Side-chain changes in a minibinder for a Rheinheimera DUF3261 protein

A surface that mixes oily and polar groups poses two problems at once. A binder must fit the nonpolar side chains closely enough to displace water, while offering a partner to any polar group that loses water in the process. The DUF3261 domain-containing protein from Rheinheimera presented such a site, assembled from strands, loops and a helical segment.

The target sequence, which may be one domain of the protein, was: MSRFSLIFILLLTGCQLLSVKPDSQVPLGTGYYQLSDSWPGPAQQLLQRASWSDGTELHQFTISALLRADVTLLVALSPMGQELWRVQYKRGHQLSVSGIAPFNQPQFARLLLAQMQLAVLDSAQLSGRLHALKLEQDSSSRVVLDDKGNTVLQIAQPQQLGPGQTITITATAYSLKITTLQQDFLP

The starting design, a helical minibinder of 64 residues, was: MSRREKLMDAANRLMAEPTDENLREARKRYKESRSDYEFMVALFLIGSTAEPNIVRKFLRELAK

A model of the two together, with the target as the first chain:
């Protein structure tokens, strides 16, 4: 990898810091989501199938998740079993990212974590983490709106993590379906 | 800079500053990309974090 690529990545990070926003804040439309650096839900392990589509291309992954109060670990495998990326998020907003390019970017990892938290955490657990954003929710969906009233994410069947259940995240440019294959609660 | 790096640069510039010039550059680099994963990650980042109006403009330019 060229030195120019490394310098460019640092400059992009610097431009974001010039907006006086911590790395743990994930932009969504005109607002942002503040990541939780602890998992407030039940401790658990999940095995999931993820299907991402932009209407033209379809990408499928197997996701292994470990969710504990002190750590979130997400690992993705391609259909052929190749590890594509690994994200670890610990207290103090400690992020560790690895994987093949282009998945080895901190911004990709933080967006994944934000979407997972928005999809799975209770509305009470999300309280105070939405900034210039509004969450509208009923029994089957969540809609994240920015302060101009734009829908930035729509989440069908939020919190549905049981085996066979599917959460669908829809943005303007893509959809992401996450089907739980196995859920094991931990002590 | 590689094609991947140019695409990610253009995507991040558009997200930070949504000018017509940055939109045009992002469209150019997006059309030049041939990597399925580079395409996916760019669209995931732009489509989730940029203002939806900017995302819709980007998509319209790609359809031409």
């Amino acid at each position: 990898m060229s030195r120019f690529s490394l310098i460019f990545i640092l400059l992009l990070t610097g431009c974001q810091l010039l907006s006086v926003k911590p790395d743990s804040q994930v932009p969504l439309g005109t607002g942002y989501y503040q990541l939780s650096d602890s998992w407030p839900g039940p401790a658990q392990q999940l095995l999931q199938r993820a299907s991402w589509s932009d209407g033209t291309e379809l990408h499928q992954f197997t996701i292994s998740a470990l969710l504990r109060a002190d750590v979130t670990l997400l690992v993705a495998l391609s259909p052929m079993g190749q590890e594509l990326w690994r994200v670890q998020y610990k207290r103090g907003h400690q992020l560790s990212v690895s994987g093949i390019a282009p998945f080895n970017q901190p911004q990709f990892a933080r967006l994944l974590l934000a979407q997972m938290q928005l999809a799975v955490l209770d509305s009470a657990q999300l309280s105070g983490r939405l900034h210039a954003l509004k969450l509208e929710q009923d029994s089957s969906s969540r809609v994240v709106l920015d302060d101009k009233g734009n829908t930035v994410l729509q989440i069908a069947q939020p919190q549905q993590l049981g085996p066979g259940q599917t959460i669908t995240i829809t943005a303007t440019a893509y959809s992401l379906k996450i089907t739980t294959l196995q859920q094991d609660f931990l002590p | 800079m590689s094609r991947r790096e140019k695409l990610m640069d253009a995507a991040n510039r558009l997200m930070a500053e949504p000018t017509d010039e940055n939109l045009r550059e992002a469209r150019k680099r997006y059309k030049e990309s041939r990597s399925d994963y580079e395409f996916m990650v760019a669209l995931f980042l732009i489509g989730s974090t940029a203002e939806p109006n900017i995302v819709r403009k980007f998509l319209r330019e790609l359809a031409k």

All structures and effects described here were computed from models of the binding interface, and none was measured. Each mutant was compared with its parent, meaning the best design up to that point. The starting design could not be placed reliably on the target, so its contacts were unknown.

The mutation R56T, in the binder's fourth helix, was predicted to be harmful. It exchanged a long, positive side chain for a short one that branches next to the backbone, a shape that helices accommodate poorly. Neither version had a dependable placement, so no contact could explain the result, and Arg56 stayed.

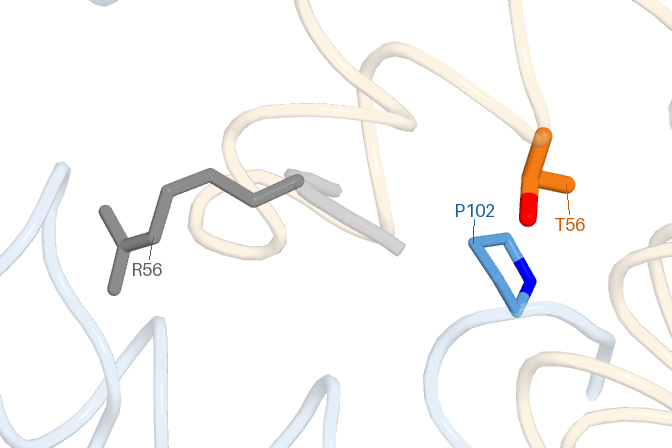
R56T near target Pro102, with the old binder laid onto the new pose, the old side chain in gray, the new one in orange and the target in blue. The close-ups each come from a single predicted structure, whose polar contacts are dashed; the text goes by what most predictions agree on, which may be fewer bonds.

F39Y, in the third helix, left the modelled interaction about the same. Tyrosine kept the aromatic ring and added a hydroxyl able to form hydrogen bonds, but it found no consistent partner on the target. The extra group apparently had nothing to contribute, and the mutation was not adopted.

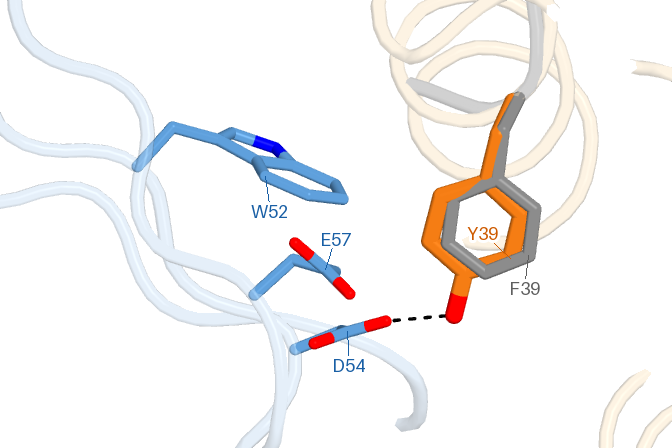
F39Y with target Trp52, Asp54 and Glu57.

The calculation disfavored V55M, in the fourth helix. Methionine is nonpolar like valine, but it is longer and gives up more freedom of movement when it packs. With both complexes poorly defined, there was no telling whether that mattered, and the parent was retained.

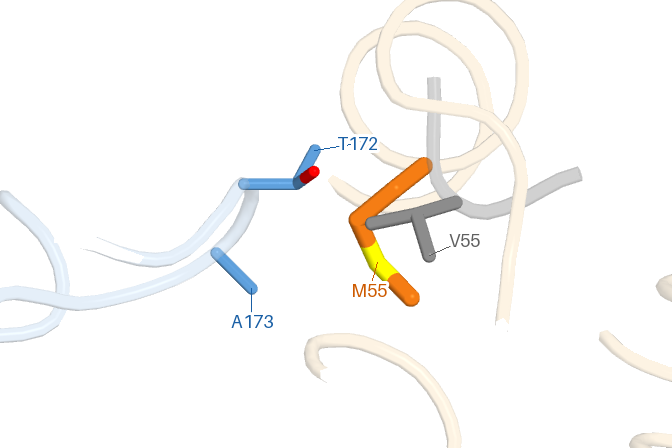
V55M with target Thr172 and Ala173.

In the first helix, N12R was expected to hurt. A small neutral amide became a long, positively charged side chain, and the binder still had no settled position on the target. The cause remained unclear, and Asn12 was kept.

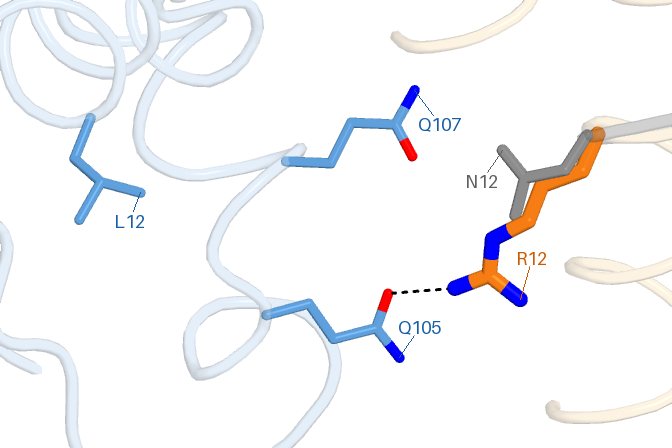
N12R with target Leu12, Gln105 and Gln107.

With M40A, in the third helix, the modelled interaction got weaker. Alanine suits a helix well, so the loss of methionine's nonpolar surface seemed a likelier cause than damage to the fold. Neither model was secure enough to confirm this, and the mutant was set aside.

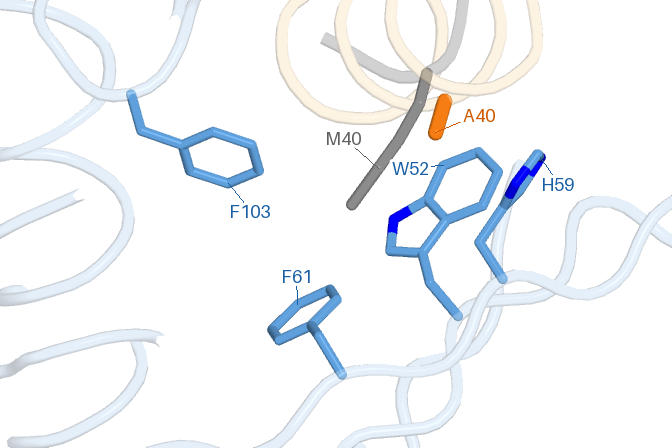
M40A with target Trp52, His59, Phe61 and Phe103.

F44I, one turn farther along that helix, was disfavored by the calculation. The position remained hydrophobic but traded a broad, flat ring for a smaller, branched side chain. Size or shape may have counted, although neither complex gave trustworthy contacts. Phe44 remained in the parent.

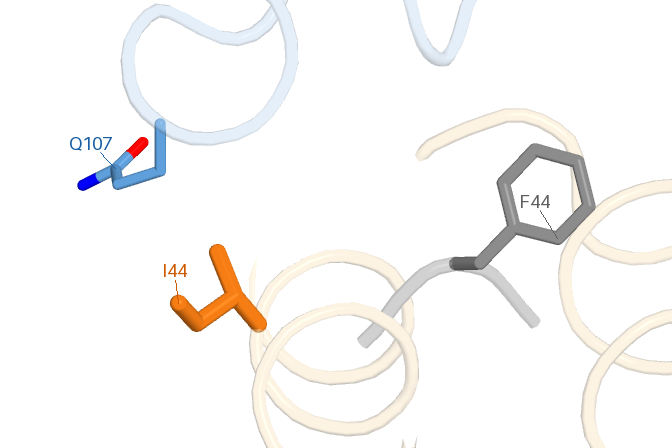
F44I near target Gln107, with the old binder superimposed on the new pose.

At the adjacent position, L45V was predicted to be harmful. Valine is a carbon shorter than leucine and less comfortable in a helix, so it could have cost either reach or local stability. The uncertain models could not separate those possibilities, and the mutation was dropped.

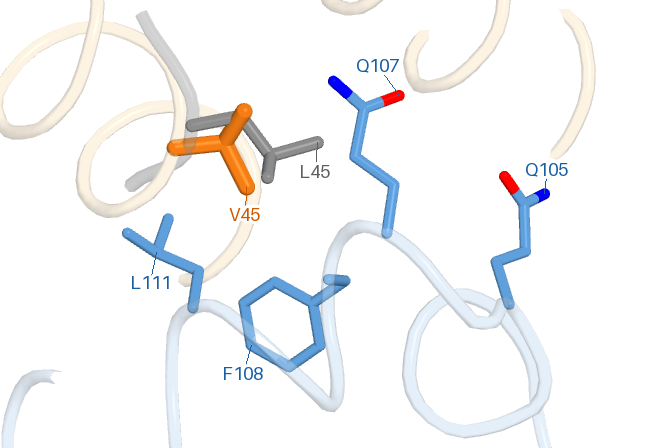
L45V with target Gln105, Gln107, Phe108 and Leu111.

E51I, in the loop between the third and fourth helices, weakened the modelled interaction. It put an oily side chain in place of a carboxylate, which can be costly where a loop faces water. That reading was only a guess, since the binder's orientation was unresolved before and after, and Glu51 stayed.

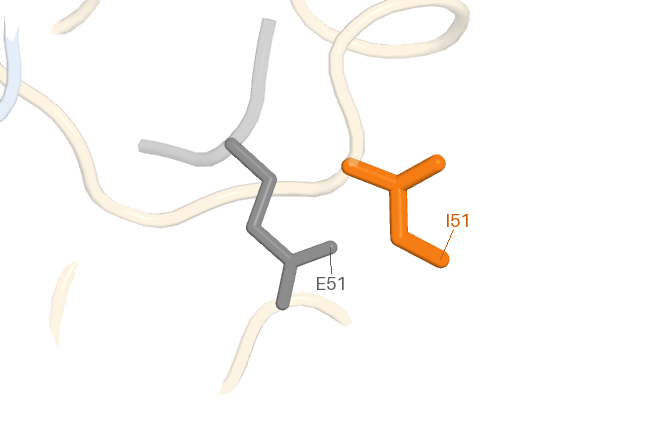
E51I with the old binder laid onto the new pose and no target residue close enough to be drawn.

Back in the third helix, F44L was expected to hurt. This mutant also lacked a reliable placement and was discarded. Leucine is a good helix former, however, so isoleucine's awkward branching could not account for both results at this position. The shared loss of the large aromatic ring was the simpler inference.

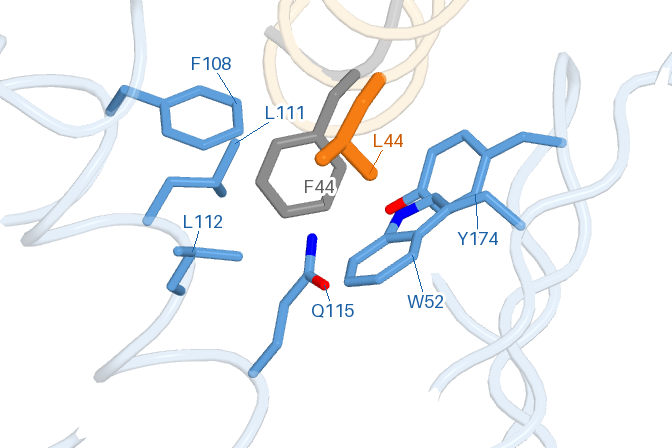
F44L with target Trp52, Phe108, Leu111, Leu112, Gln115 and Tyr174.

D9S, in the first helix, was predicted to be harmless but brought no gain. The mutation removed a negative charge, and the new serine made no lasting contact with the target. The position seemed to contribute little to the interface, and the starting design remained the parent.

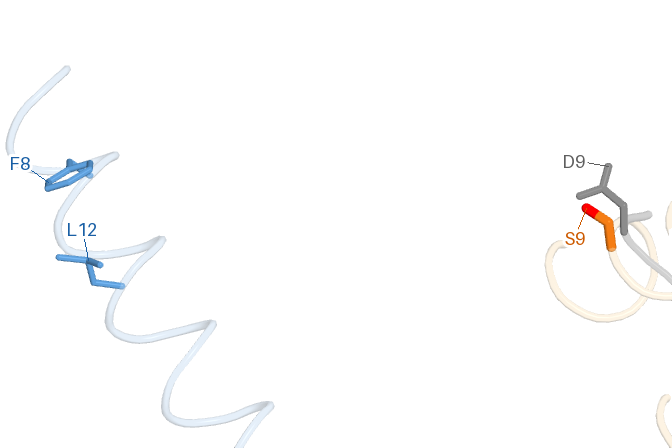
D9S with target Phe8 and Leu12.

With D36S, near the beginning of the third helix, the modelled interaction got stronger. The binder now had a well-defined position, in which Ser36 only grazed target His59. So light a contact hardly explained the gain. Target Glu57 lay nearby, and removing the aspartate may have relieved repulsion between two acids or spared a charged group the cost of shedding water. This mutant became the parent.

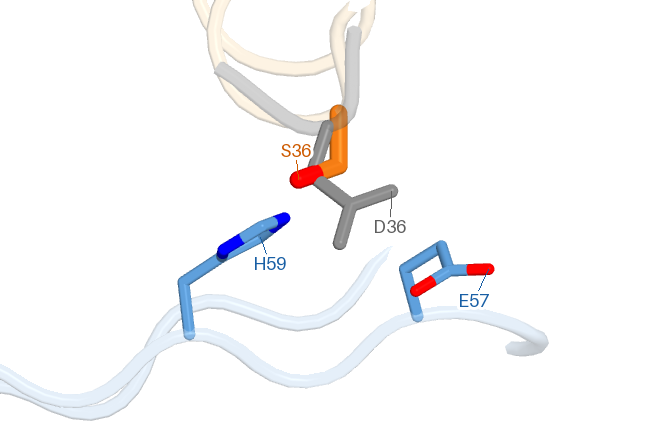
D36S with target Glu57 and His59.

S48M, at the far end of the third helix, was predicted to be harmful. In the parent, Ser48 rested against target Leu111 and formed hydrogen bonds with target Gln115 and Tyr174. With methionine there, the binder could no longer be placed with confidence. A small hydroxyl-bearing residue can satisfy polar groups in a tight space, whereas methionine probably both crowded the spot and left those groups unpaired. Ser48 was kept.

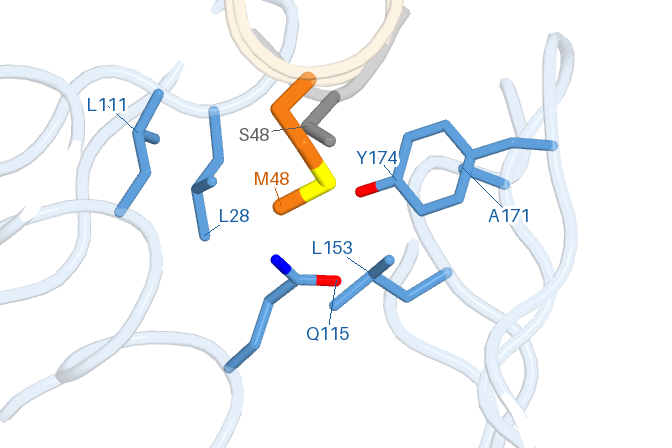
S48M with target Leu28, Leu111, Gln115, Leu153, Ala171 and Tyr174.

The calculation was indifferent to Y37I, also in the third helix. Tyr37 had lain against target His59, Phe61, Leu84, Pro102 and Phe103, while the smaller isoleucine reached only Pro102 and Phe103. Elsewhere, binder Met8 gained a contact with target Pro102. That gain may have offset the losses, or the retained packing may have been the part that mattered most. With no advantage to the mutant, the parent kept its tyrosine.

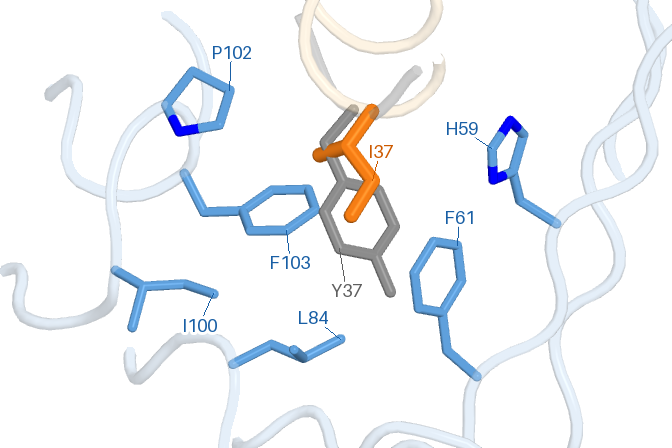
Y37I with target His59, Phe61, Leu84, Ile100, Pro102 and Phe103.

E38D, at the next position in the helix, was expected to help. Glu38 had pressed against target Pro102, and the shorter aspartate only brushed it. The charge was unchanged and the contact diminished, so added packing was not the explanation. One possibility was that a carboxylate, which is best satisfied by water or polar partners, fared better drawn back from the nonpolar proline ring. E38D was carried forward alongside D36S.

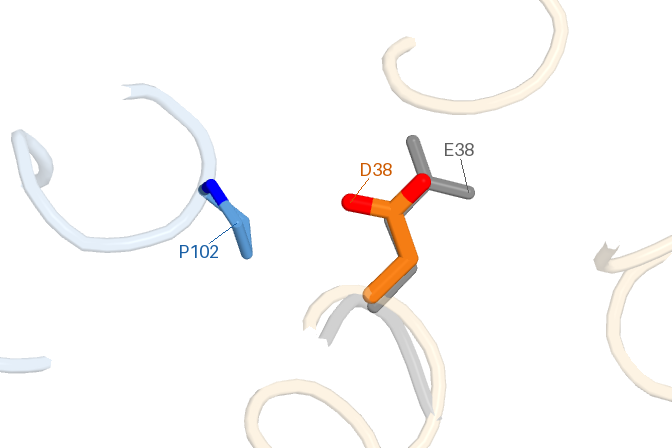
E38D with target Pro102.

A50L, in the loop after the third helix, was favored by the calculation. Alanine and leucine alike made only glancing contact with target Gly29. The one new feature was that binder Glu51 came close to target Asp146, a pairing of like charges that would ordinarily be unfavorable. The contacts therefore did not explain the gain, though the larger side chain may have altered how the loop sat. A50L joined D36S and E38D in the parent.

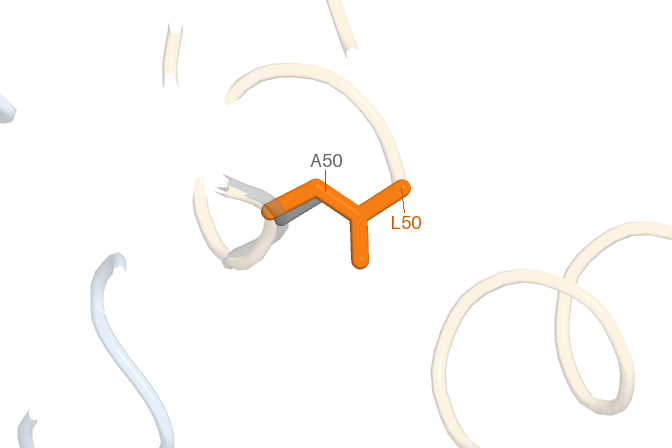
A50L, with no target residue near enough to be drawn.

The modelled interaction got weaker with R4A, in the first helix. Arg4 had lain along target Ala101 and Pro102, and alanine kept no regular contact with the target. Neither of those target residues is charged, which suggested that arginine was useful for its length: the methylene groups of its side chain can cover nonpolar surface while the tip stays in water. The parent retained Arg4.

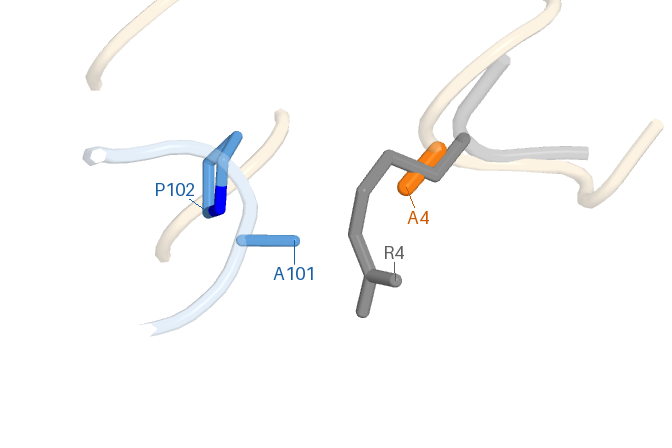
R4A with target Ala101 and Pro102.

F39R, in the third helix, made the modelled interaction much stronger. Phe39 had no consistent partner on the target, whereas Arg39 formed a salt bridge with target Glu57. An apparently idle ring had thus given way to a flexible, positive side chain that could reach an acidic loop. Tyrosine had made no difference here, albeit in an earlier parent, which fitted the inference that the position needed charge and reach more than simple polarity. The mutation was kept.

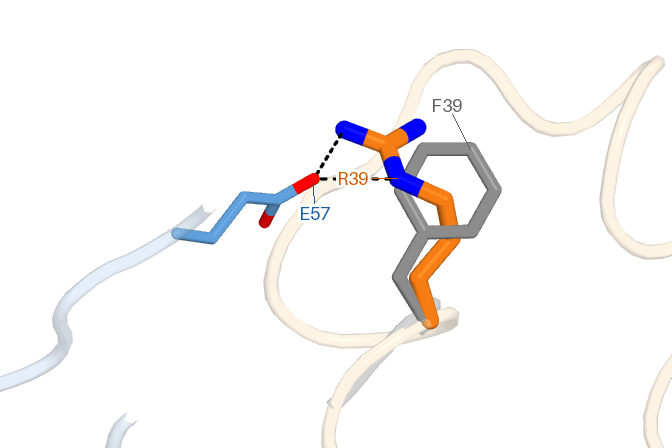
F39R with target Glu57.

The best design overall combined D36S, E38D, F39R and A50L. The calculation favored it by a large margin over the starting design, and its interface was predicted with confidence.

Its sequence was: MSRREKLMDAANRLMAEPTDENLREARKRYKESRSSYDRMVALFLIGSTLEPNIVRKFLRELAK

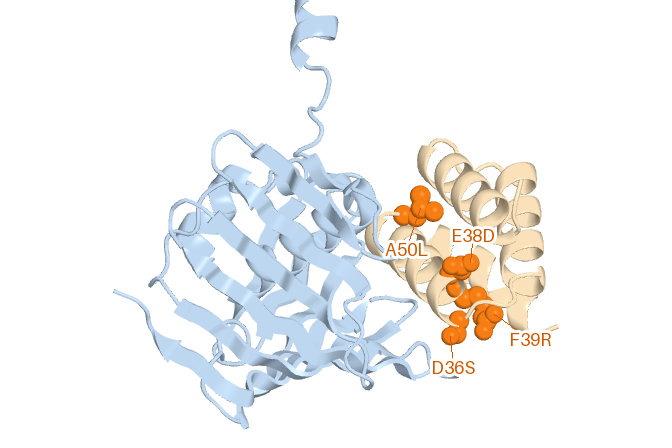
The whole final complex, with the target in pale blue, the binder in pale orange and the side chains that differ from the start as orange spheres.

In this model the binder's third helix carried most of the interface, and its contacts offered a plausible reading of several early mutants. Met40 lay against target Trp52, His59 and Phe61, a group of rings that alanine could scarcely have covered. Phe44 nestled among target Phe108, Leu111, Leu112, Gln115 and Tyr174, in a space that leucine and isoleucine probably filled less well. Leu45 met target Gln107, perhaps beyond the easy reach of valine. Two positions that were never varied extended this face: Val41 touched target Pro102, Phe103 and Phe108, and Leu43 touched target Trp52, Asp54 and Ala173.

The rest of the binder supplied the rim. Thr49 leaned on target Pro27 and made a hydrogen bond from its backbone to that of target Gly29. Glu51, although still near target Asp146, formed a salt bridge with target Lys148 that isoleucine could not have made. In the fourth helix, Pro52, Val55 and Leu59 met target Asn150, Thr172 and Ala173, respectively. In the first, Arg4 covered target Ala101 and Pro102, and Met8 reached target Gln105.

For this target, then, the predictions favored a helix with a well-fitted nonpolar face: a long side chain at binder position 40, an aromatic ring at 44, leucine at 45, and either tyrosine or isoleucine at 37. Around that face they favored a small hydrogen-bonding residue at 48, a small neutral one at 36, the shorter acid at 38 and, most markedly, a positive charge at 39 opposite target Glu57. They also preferred the reach of arginine at 4, glutamate over isoleucine at 51 and, for unclear reasons, leucine at 50. Among changes to the central helix, they disfavored trimming the side chains at 40, 44 and 45, putting bulk at 48, and leaving an acid at 36 beside the target's acidic loop.